Student: The target is quinol monooxygenase YgiN: MIKVIAKSFPKEGKVENILELSKELVKETLKENGCIKYEMYQDIKDPNVLIMIEEWETIEDLNSHMASEHFKRIVPKIGEYREKDSEISVCKKLI

The starting antibody Fv, numbered sequentially along each chain, is: VH: QVQLQQSGPELVRPGVSVKISCKGSGYEFTDDFMHWVKQSHAESLEWIGVILPEYLDTNYNQKFKDKATMTVDISSSTAYLELARLTSEDSAIYYCARSPYFFFPMDYWGQGTLVTVSS VL: DIVMTQTPKFLLVSAGDKVTITCKASQSSNNLYTWYQQKPGQSPKLLIYYGFIRYTGVPDRFTGSGYGTDFTFTISTVQAEDLAVYFCQQNRYYGSTFGGGTKVEIK

Modelled complex:
Amino acid sequence: MIKVIAKSFPKEGKVENILELSKELVKETLKENGCIKYEMYQDIKDPNVLIMIEEWETIEDLNSHMASEHFKRIVPKIGEYREKDSEISVCKKLI
Amino acid sequence: QVQLQQSGPELVRPGVSVKISCKGSGYEFTDDFMHWVKQSHAESLEWIGVILPEYLDTNYNQKFKDKATMTVDISSSTAYLELARLTSEDSAIYYCARSPYFFFPMDYWGQGTLVTVSS
Amino acid sequence: DIVMTQTPKFLLVSAGDKVTITCKASQSSNNLYTWYQQKPGQSPKLLIYYGFIRYTGVPDRFTGSGYGTDFTFTISTVQAEDLAVYFCQQNRYYGSTFGGGTKVEIK
Repeated sequence: MIKVIAKSFPKEGKVENILELSKELVKETLKENGCIKYEMYQDIKDPNVLIMIEEWETIEDLNSHMASEHFKRIVPKIGEYREKDSEISVCKKLI
Repeated sequence: QVQLQQSGPELVRPGVSVKISCKGSGYEFTDDFMHWVKQSHAESLEWIGVILPEYLDTNYNQKFKDKATMTVDISSSTAYLELARLTSEDSAIYYCARSPYFFFPMDYWGQGTLVTVSS
Repeated sequence: DIVMTQTPKFLLVSAGDKVTITCKASQSSNNLYTWYQQKPGQSPKLLIYYGFIRYTGVPDRFTGSGYGTDFTFTISTVQAEDLAVYFCQQNRYYGSTFGGGTKVEIK
């Protein structure tokens, strides 16, 4: 089981633009084989920090996700609303 | 089975341009990222940029934004790197390299194209 | 911009030695670290991705690990064919940053 934590930093005033695009991304991602969890969160203290929490059965499932049509189409569009690159951690489960 | 075949060595004068080719085979050319990398010497790799042929999306390293132009010809499964206004500092080996996924490294590399800018 | 500082620049070792190479990012970003091997006269080859996953066909003596901004590549028992320059890379959304490389020679 692979856990992914992806922290995004929207440009000022652009959180809703990212959320709108993310709705389709989440919808299509949840249909993928091996997707256990794919949920977006907002930091309680900093509304300009968005966090995607993902769980995948295998690393191959994660790689297939990043090769998917919806990922390759939507994620670049989301990137136009980011202030800087996302911070991404790919983790194995220990406990 | 994935193969990236680059064009041959170039010996060029300062101030002109050169266009390098990279033909991909054994995979879906339009689905995968194509990167370009400069190697000036054995301990120096510099990322030039990436192109996604399906959407013609490009992203350049800021250092190369006014030096390099990446294009593709989908019908021939060929990527191109054009280097403008060449100087001796542009003398290097240039690689194309494929990445099949976002955030995935370059898993297949071309053989490299030596560009020599002579005065 | 993220600067990748790779150390050491050069290692002269004997066959059977343990090789350790470190790569440090100038700021926290992600753990999507890659290690490449480039033998003399060859193109770079992928060894390790996502910080610790060996690419297909890569021998077990090659490992990756790391925390925060500090990532480590290890050859547990170096062999003569491991003579190469090794590069780290941090993969990002659209871009990549390479370390300065480490030349490994076998005496």

Tutor: All structures and binding outcomes here are computed, not measured.

Student: Round one changes heavy-chain Tyr101 to Ile, heavy-chain Phe102 to Pro and light-chain Asn30 to Leu. On the target, the tyrosine touches Asn63, Met66 and Ala67, the phenylalanine Phe71, Lys72 and Pro76, and the asparagine Ile88. What happens?

Tutor: Predicted binding is far weaker, with no reliable pose. Proline may distort CDR-H3, but any of the three could be responsible.

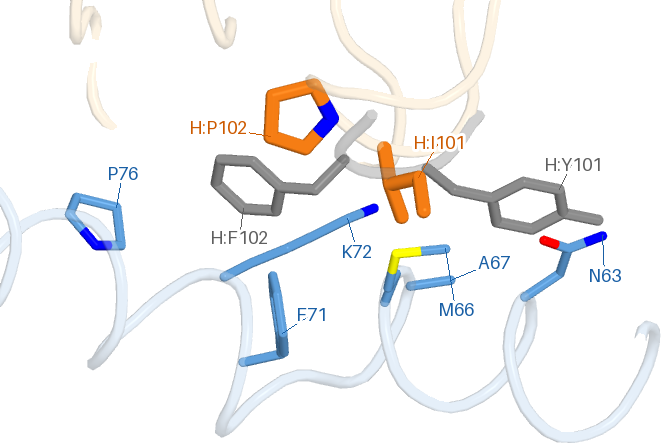
Heavy-chain Tyr101 to Ile and Phe102 to Pro, overlaid on the earlier pose near Met66 and Phe71, with old side chains gray, new ones orange and target residues blue. Dashes in these pictures mark polar contacts in a single prediction; the text goes by what most predictions agree on, which may be fewer bonds.

Student: What about light-chain Ser28 to Arg and Tyr50 to Trp? The serine grazes target Glu87; the tyrosine rests on target Ile59 and hydrogen-bonds to Asn63.

Tutor: The pair is predicted to be very damaging. No convincing complex forms; perhaps tryptophan is too bulky there.

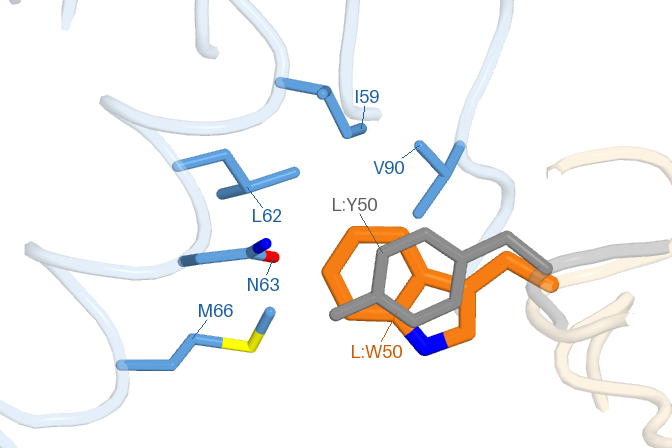
Light-chain Tyr50 to Trp near target Ile59 and Asn63.

Student: And heavy-chain Leu52 to Glu with Phe102 to Tyr? The leucine brushes target Lys72, while the ring lies against Phe71, Lys72 and Pro76.

Tutor: Predicted binding is weaker. The pose is uncertain, so contacts cannot explain why.

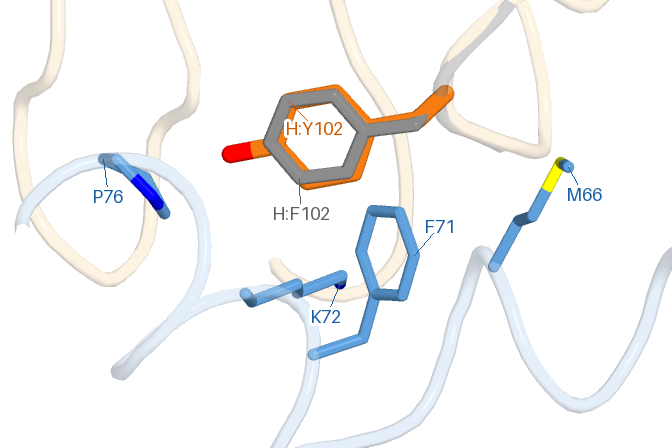
Heavy-chain Phe102 to Tyr near target Phe71 and Pro76.

Student: Next come heavy-chain Tyr101 to Gly, removing the ring from target Asn63, Met66 and Ala67, and light-chain Ser29 to Gly, which skims target Ser86, Glu87 and Ile88.

Tutor: Together they are predicted to boost binding, and become the baseline. Both glycines make only faint contact, but heavy-chain Phe33 now meets target Lys72. Extra room or flexibility may let the loops settle closer.

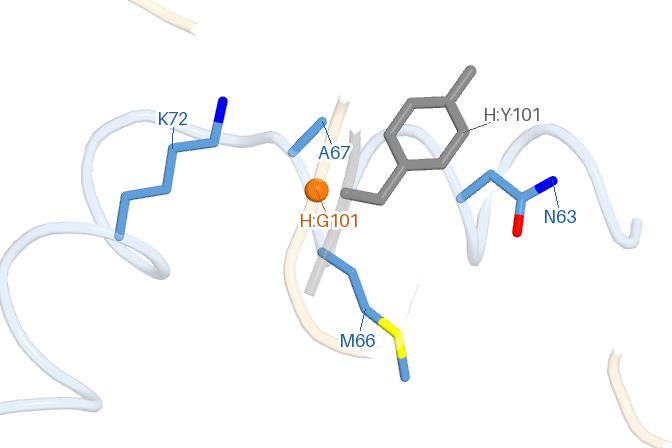
Heavy-chain Tyr101 to Gly near target Asn63, Met66 and Ala67.

Student: How does light-chain Asn30, which leans on target Ile88, fare as Arg?

Tutor: This mutation is predicted to be very harmful. No dependable pose emerges; arginine may be too long to fit beside the target's strand.

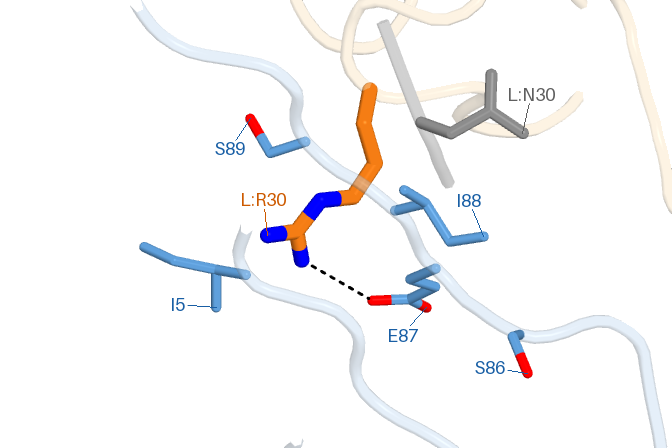
Light-chain Asn30 to Arg near target Glu87 and Ile88.

Student: Suppose the light chain takes Asn30 to Ser, Ile53 to Val and Tyr94 to Ser. The first two touch target Ile88 and Ile59 respectively; the tyrosine now lacks a steady partner.

Tutor: Predicted binding is stronger, so all three carry forward. Light-chain Ser30 hydrogen-bonds to the backbone of target Ser86 and Ile88, light-chain Ser94 hydrogen-bonds to target Asp85, and the valine still touches Ile59. Small polar groups plausibly suit this exposed backbone and acidic loop, though no mutation is isolated.

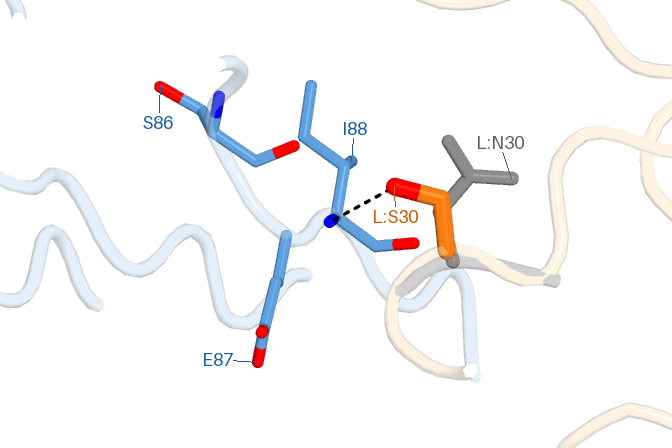
Light-chain Asn30 to Ser near target Ser86 and Ile88.

Student: Now heavy-chain Phe102 to Trp and Phe103 to Leu, plus light-chain Ser30 to Asn. The first ring touches target Phe71, with its backbone bonded to Met66; the second touches Met66 and Ile88. The serine has those backbone bonds.

Tutor: The set is predicted to be tolerated, without gain, so the baseline stays. Tryptophan adds target Val75 and Pro76, leucine loses Ile88, and asparagine loses the serine's bonds. Gains and losses may cancel.

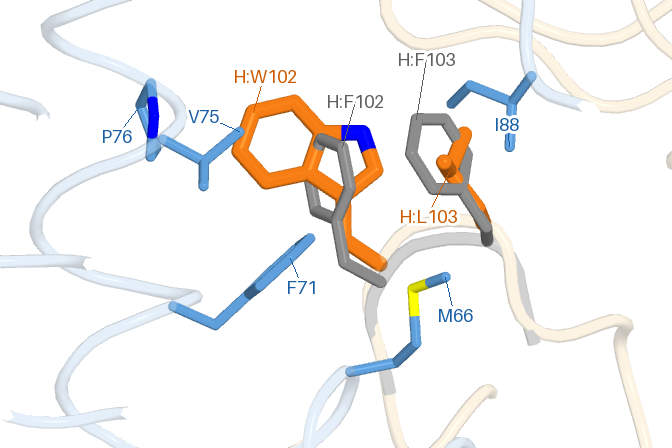
Heavy-chain Phe102 to Trp and Phe103 to Leu near target Met66, Phe71 and Ile88.

Student: What if heavy-chain Phe103, against target Met66 and Ile88, alone becomes Ala?

Tutor: That is predicted to diminish binding. Alanine makes no lasting contact, suggesting this hydrophobic patch needs a larger side chain.

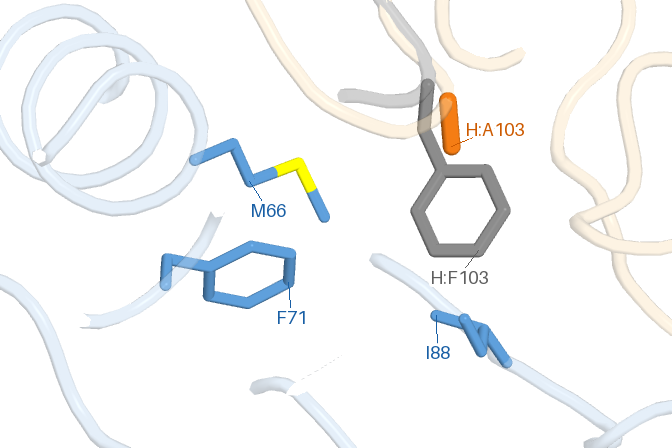
Heavy-chain Phe103 to Ala near target Met66 and Ile88.

Student: Consider light-chain Asn31 to Met and Tyr49 to Asn. The asparagine touches target Ser89 and hydrogen-bonds to the backbone of Ile88 and Val90. The framework tyrosine touches target Ile59 and bonds to Asn63.

Tutor: Predicted binding is much weaker, and no trustworthy pose remains. Methionine cannot replace asparagine's side-chain hydrogen bonding, and the framework loses a ring, so either could matter.

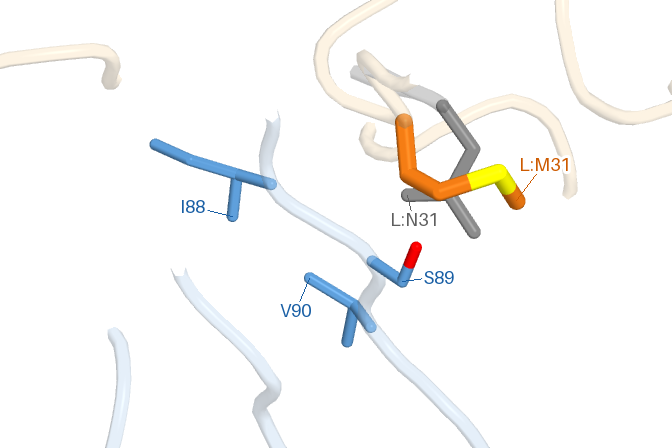
Light-chain Asn31 to Met near target Ile88, Ser89 and Val90.

Student: Then heavy-chain Phe33 to Glu and Gly101 to Met, with light-chain Ser30 to Met? The ring touches target Lys72, glycine grazes Met66, Ala67 and Lys72, and serine bonds to Ser86 and Ile88.

Tutor: These are predicted to be highly damaging. Glutamate finds no steady partner and the serine's bonds disappear. Heavy-chain Met101 contacts target Asn63, Met66 and Ala67, but heavy-chain Phe102 loses its backbone bond to Met66, perhaps because the loop is pushed outward.

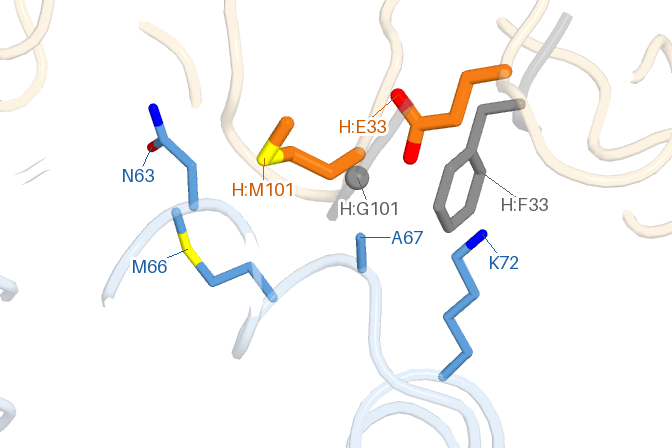
Heavy-chain Gly101 to Met and Phe33 to Glu near target Met66 and Lys72.

Student: Another round combines heavy-chain Tyr55 to His and Gly101 to Leu with light-chain Tyr93 to Lys. The heavy-chain tyrosine bonds to target Glu69 and touches Lys72 and Arg73; glycine skims the same helical region. The light-chain tyrosine touches target Val75 and Gly79 and bonds to Pro76's backbone.

Tutor: Predicted binding is far weaker. Histidine loses steady contact and lysine only brushes target Asp85. Leucine reaches Asn63 and Ala67, but CDR-H3's backbone bonds to Met66 and Lys72 vanish, again suggesting crowding.

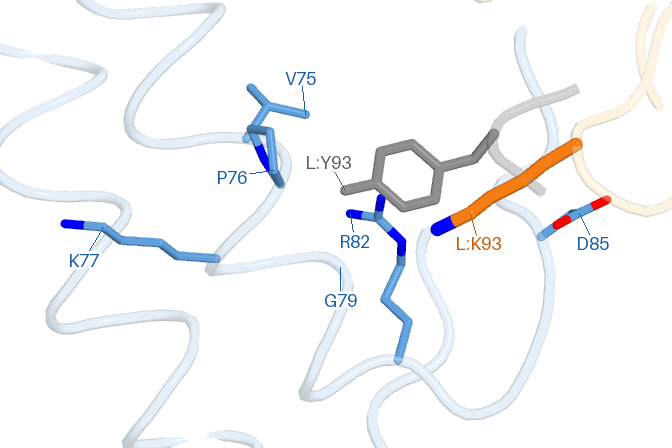
Light-chain Tyr93 to Lys near target Val75, Arg82 and Asp85.

Student: What of light-chain Ser30 to Arg and Val53 to Ile, which contact target Ser86 and Ile88, and Ile59, respectively?

Tutor: They are predicted to diminish binding sharply, leaving no credible pose. Arginine is the likelier cause, given its earlier result alone.

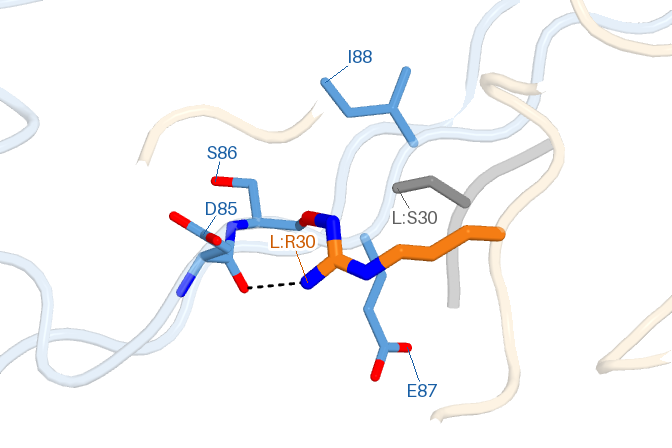
Light-chain Ser30 to Arg near target Ser86 and Ile88.

Student: And light-chain Gly29 to Ala with Tyr93 to Ile? Glycine grazes target Glu87; tyrosine contacts Val75, Pro76 and Gly79.

Tutor: The combination is predicted to be harmful. Alanine has no stable contact, and isoleucine shifts to target Arg82, whose charge it cannot complement.

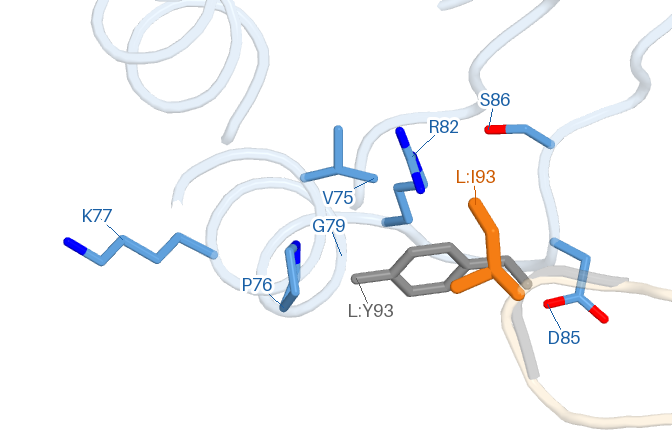
Light-chain Tyr93 to Ile near target Val75 and Arg82.

Student: How about light-chain Tyr93 to Glu alone, from that same spot by target Val75, Pro76 and Gly79?

Tutor: It is predicted to be advantageous and joins the baseline. Glutamate forms a salt bridge with target Arg82 and hydrogen-bonds to Ser86's side chain and backbone. These apparently outweigh the lost ring contacts and the like charge of nearby Asp85.

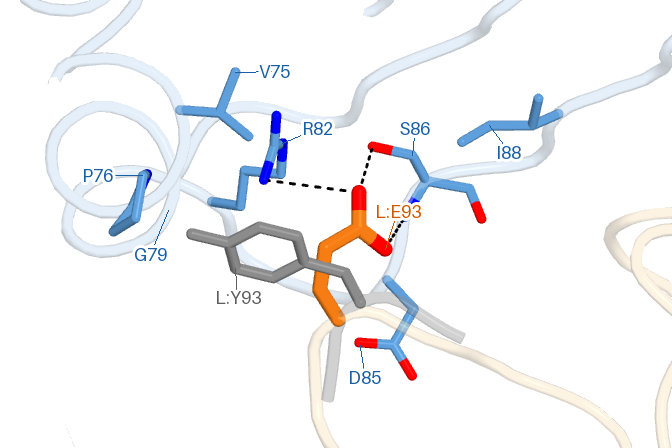
Light-chain Tyr93 to Glu near target Arg82, Asp85 and Ser86.

Student: Now heavy-chain Gly101 to Asn, with light-chain Gly29 to Ala and Phe52 to Leu. All make light contact: the first with target Met66, Ala67 and Lys72, the second with Glu87, the third with Val90.

Tutor: Predicted binding is much weaker. Both light-chain positions lose contact. Asparagine presses on target Met66 and Ala67, while Lys72 loses its salt bridge to heavy-chain Asp32 and its bond to heavy-chain Pro100. A side chain here may displace neighbouring residues.

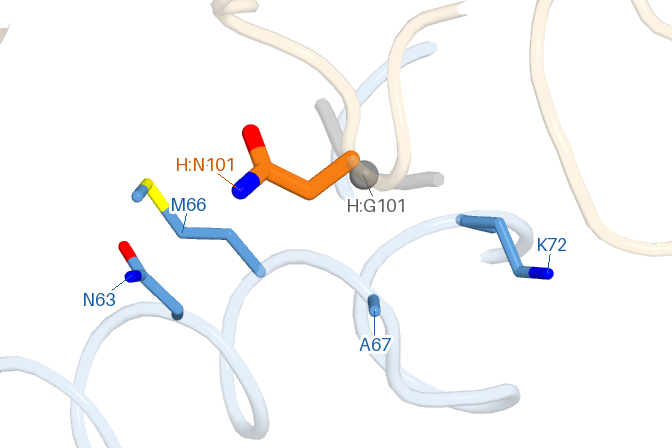
Heavy-chain Gly101 to Asn near target Met66, Ala67 and Lys72.

Student: What follows from heavy-chain Leu52 to Asp and Phe102 to Glu? Leucine brushes target Lys72; phenylalanine touches Phe71 and Val75 and shares a backbone bond with Met66.

Tutor: The pair is predicted to be damaging. Aspartate finds no partner, glutamate hardly reaches the patch, and bonds to target Met66, Glu69 and Lys72 are lost. Charge probably suits that hydrophobic surface poorly.

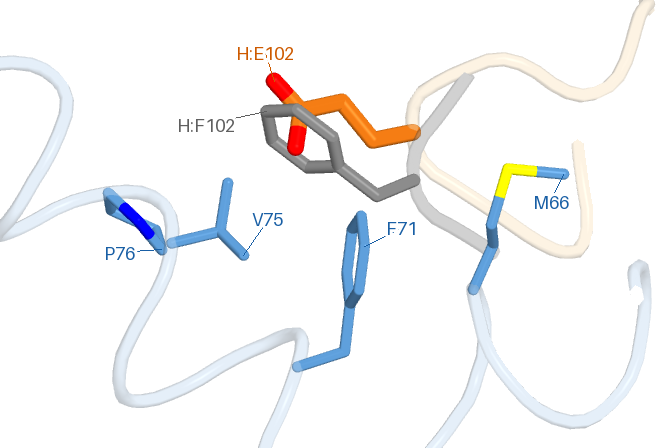
Heavy-chain Phe102 to Glu near target Met66, Phe71 and Val75.

Student: Heavy-chain Tyr55 bonds to target Glu69 and rests on Arg73. What does Tyr55 to Phe do?

Tutor: It is predicted to be harmless, with no gain, so tyrosine stays. The ring lies against target Lys72 and Arg73, suggesting the hydroxyl is dispensable.

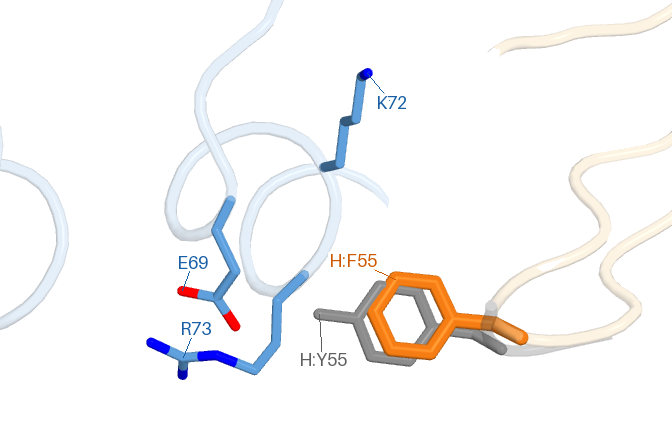
Heavy-chain Tyr55 to Phe near target Glu69, Lys72 and Arg73.

Student: And light-chain Leu32, which touches target Ile88, changed to Tyr?

Tutor: Predicted binding is weaker. Tyrosine keeps Ile88 and adds target Met66 and Val90, so the contacts do not explain the decline.

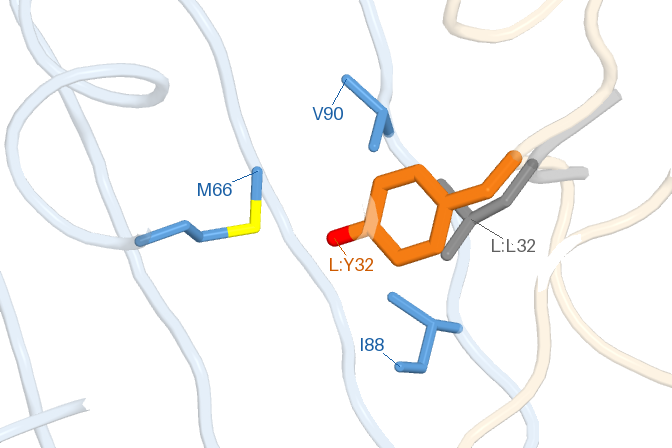
Light-chain Leu32 to Tyr near target Met66, Ile88 and Val90.

Student: Which design comes out best?

Tutor: The one carrying heavy-chain Tyr101 to Gly and light-chain Ser29 to Gly, Asn30 to Ser, Ile53 to Val, Tyr93 to Glu and Tyr94 to Ser. Its predicted binding is far stronger than the start's, with a confidently modelled interface: VH: QVQLQQSGPELVRPGVSVKISCKGSGYEFTDDFMHWVKQSHAESLEWIGVILPEYLDTNYNQKFKDKATMTVDISSSTAYLELARLTSEDSAIYYCARSPGFFFPMDYWGQGTLVTVSS VL: DIVMTQTPKFLLVSAGDKVTITCKASQSGSNLYTWYQQKPGQSPKLLIYYGFVRYTGVPDRFTGSGYGTDFTFTISTVQAEDLAVYFCQQNRESGSTFGGGTKVEIK

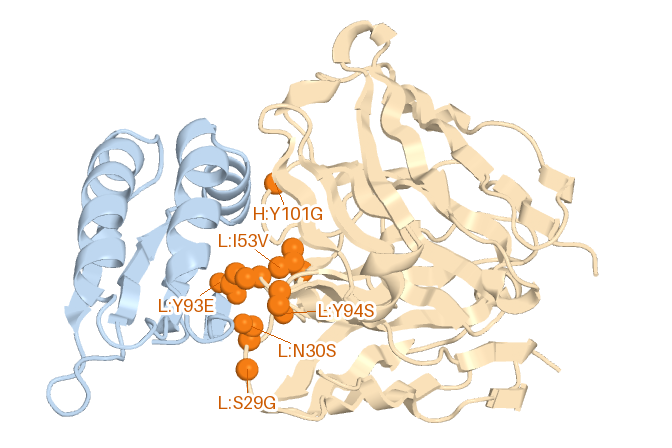
The final complex, with the target pale blue, the binder pale orange and changed side chains as orange spheres.

Student: So what does this target want?

Tutor: The predictions favor large hydrophobic side chains at heavy-chain 102 and 103, covering target Met66, Phe71, Val75 and Ile88, with glycine beside them at 101. Target Lys72 and Arg73 are met by heavy-chain Asp32 and rings at heavy-chain 33 and 55.

On the light chain, they favor Ser30 and Asn31 bonding to the backbone of target Ser86, Ile88 and Val90, and keeping Tyr49 and Tyr50 by target Asn63. Light-chain Glu93 pairs with target Arg82, while light-chain Arg92 and Ser94 engage target Asp85.

They argue against arginine at light-chain 30, tyrosine at light-chain 32 and alanine at heavy-chain 103. Charge at heavy-chain 102 and bulk at heavy-chain 101 also look unfavorable, though that evidence comes only from combined mutations.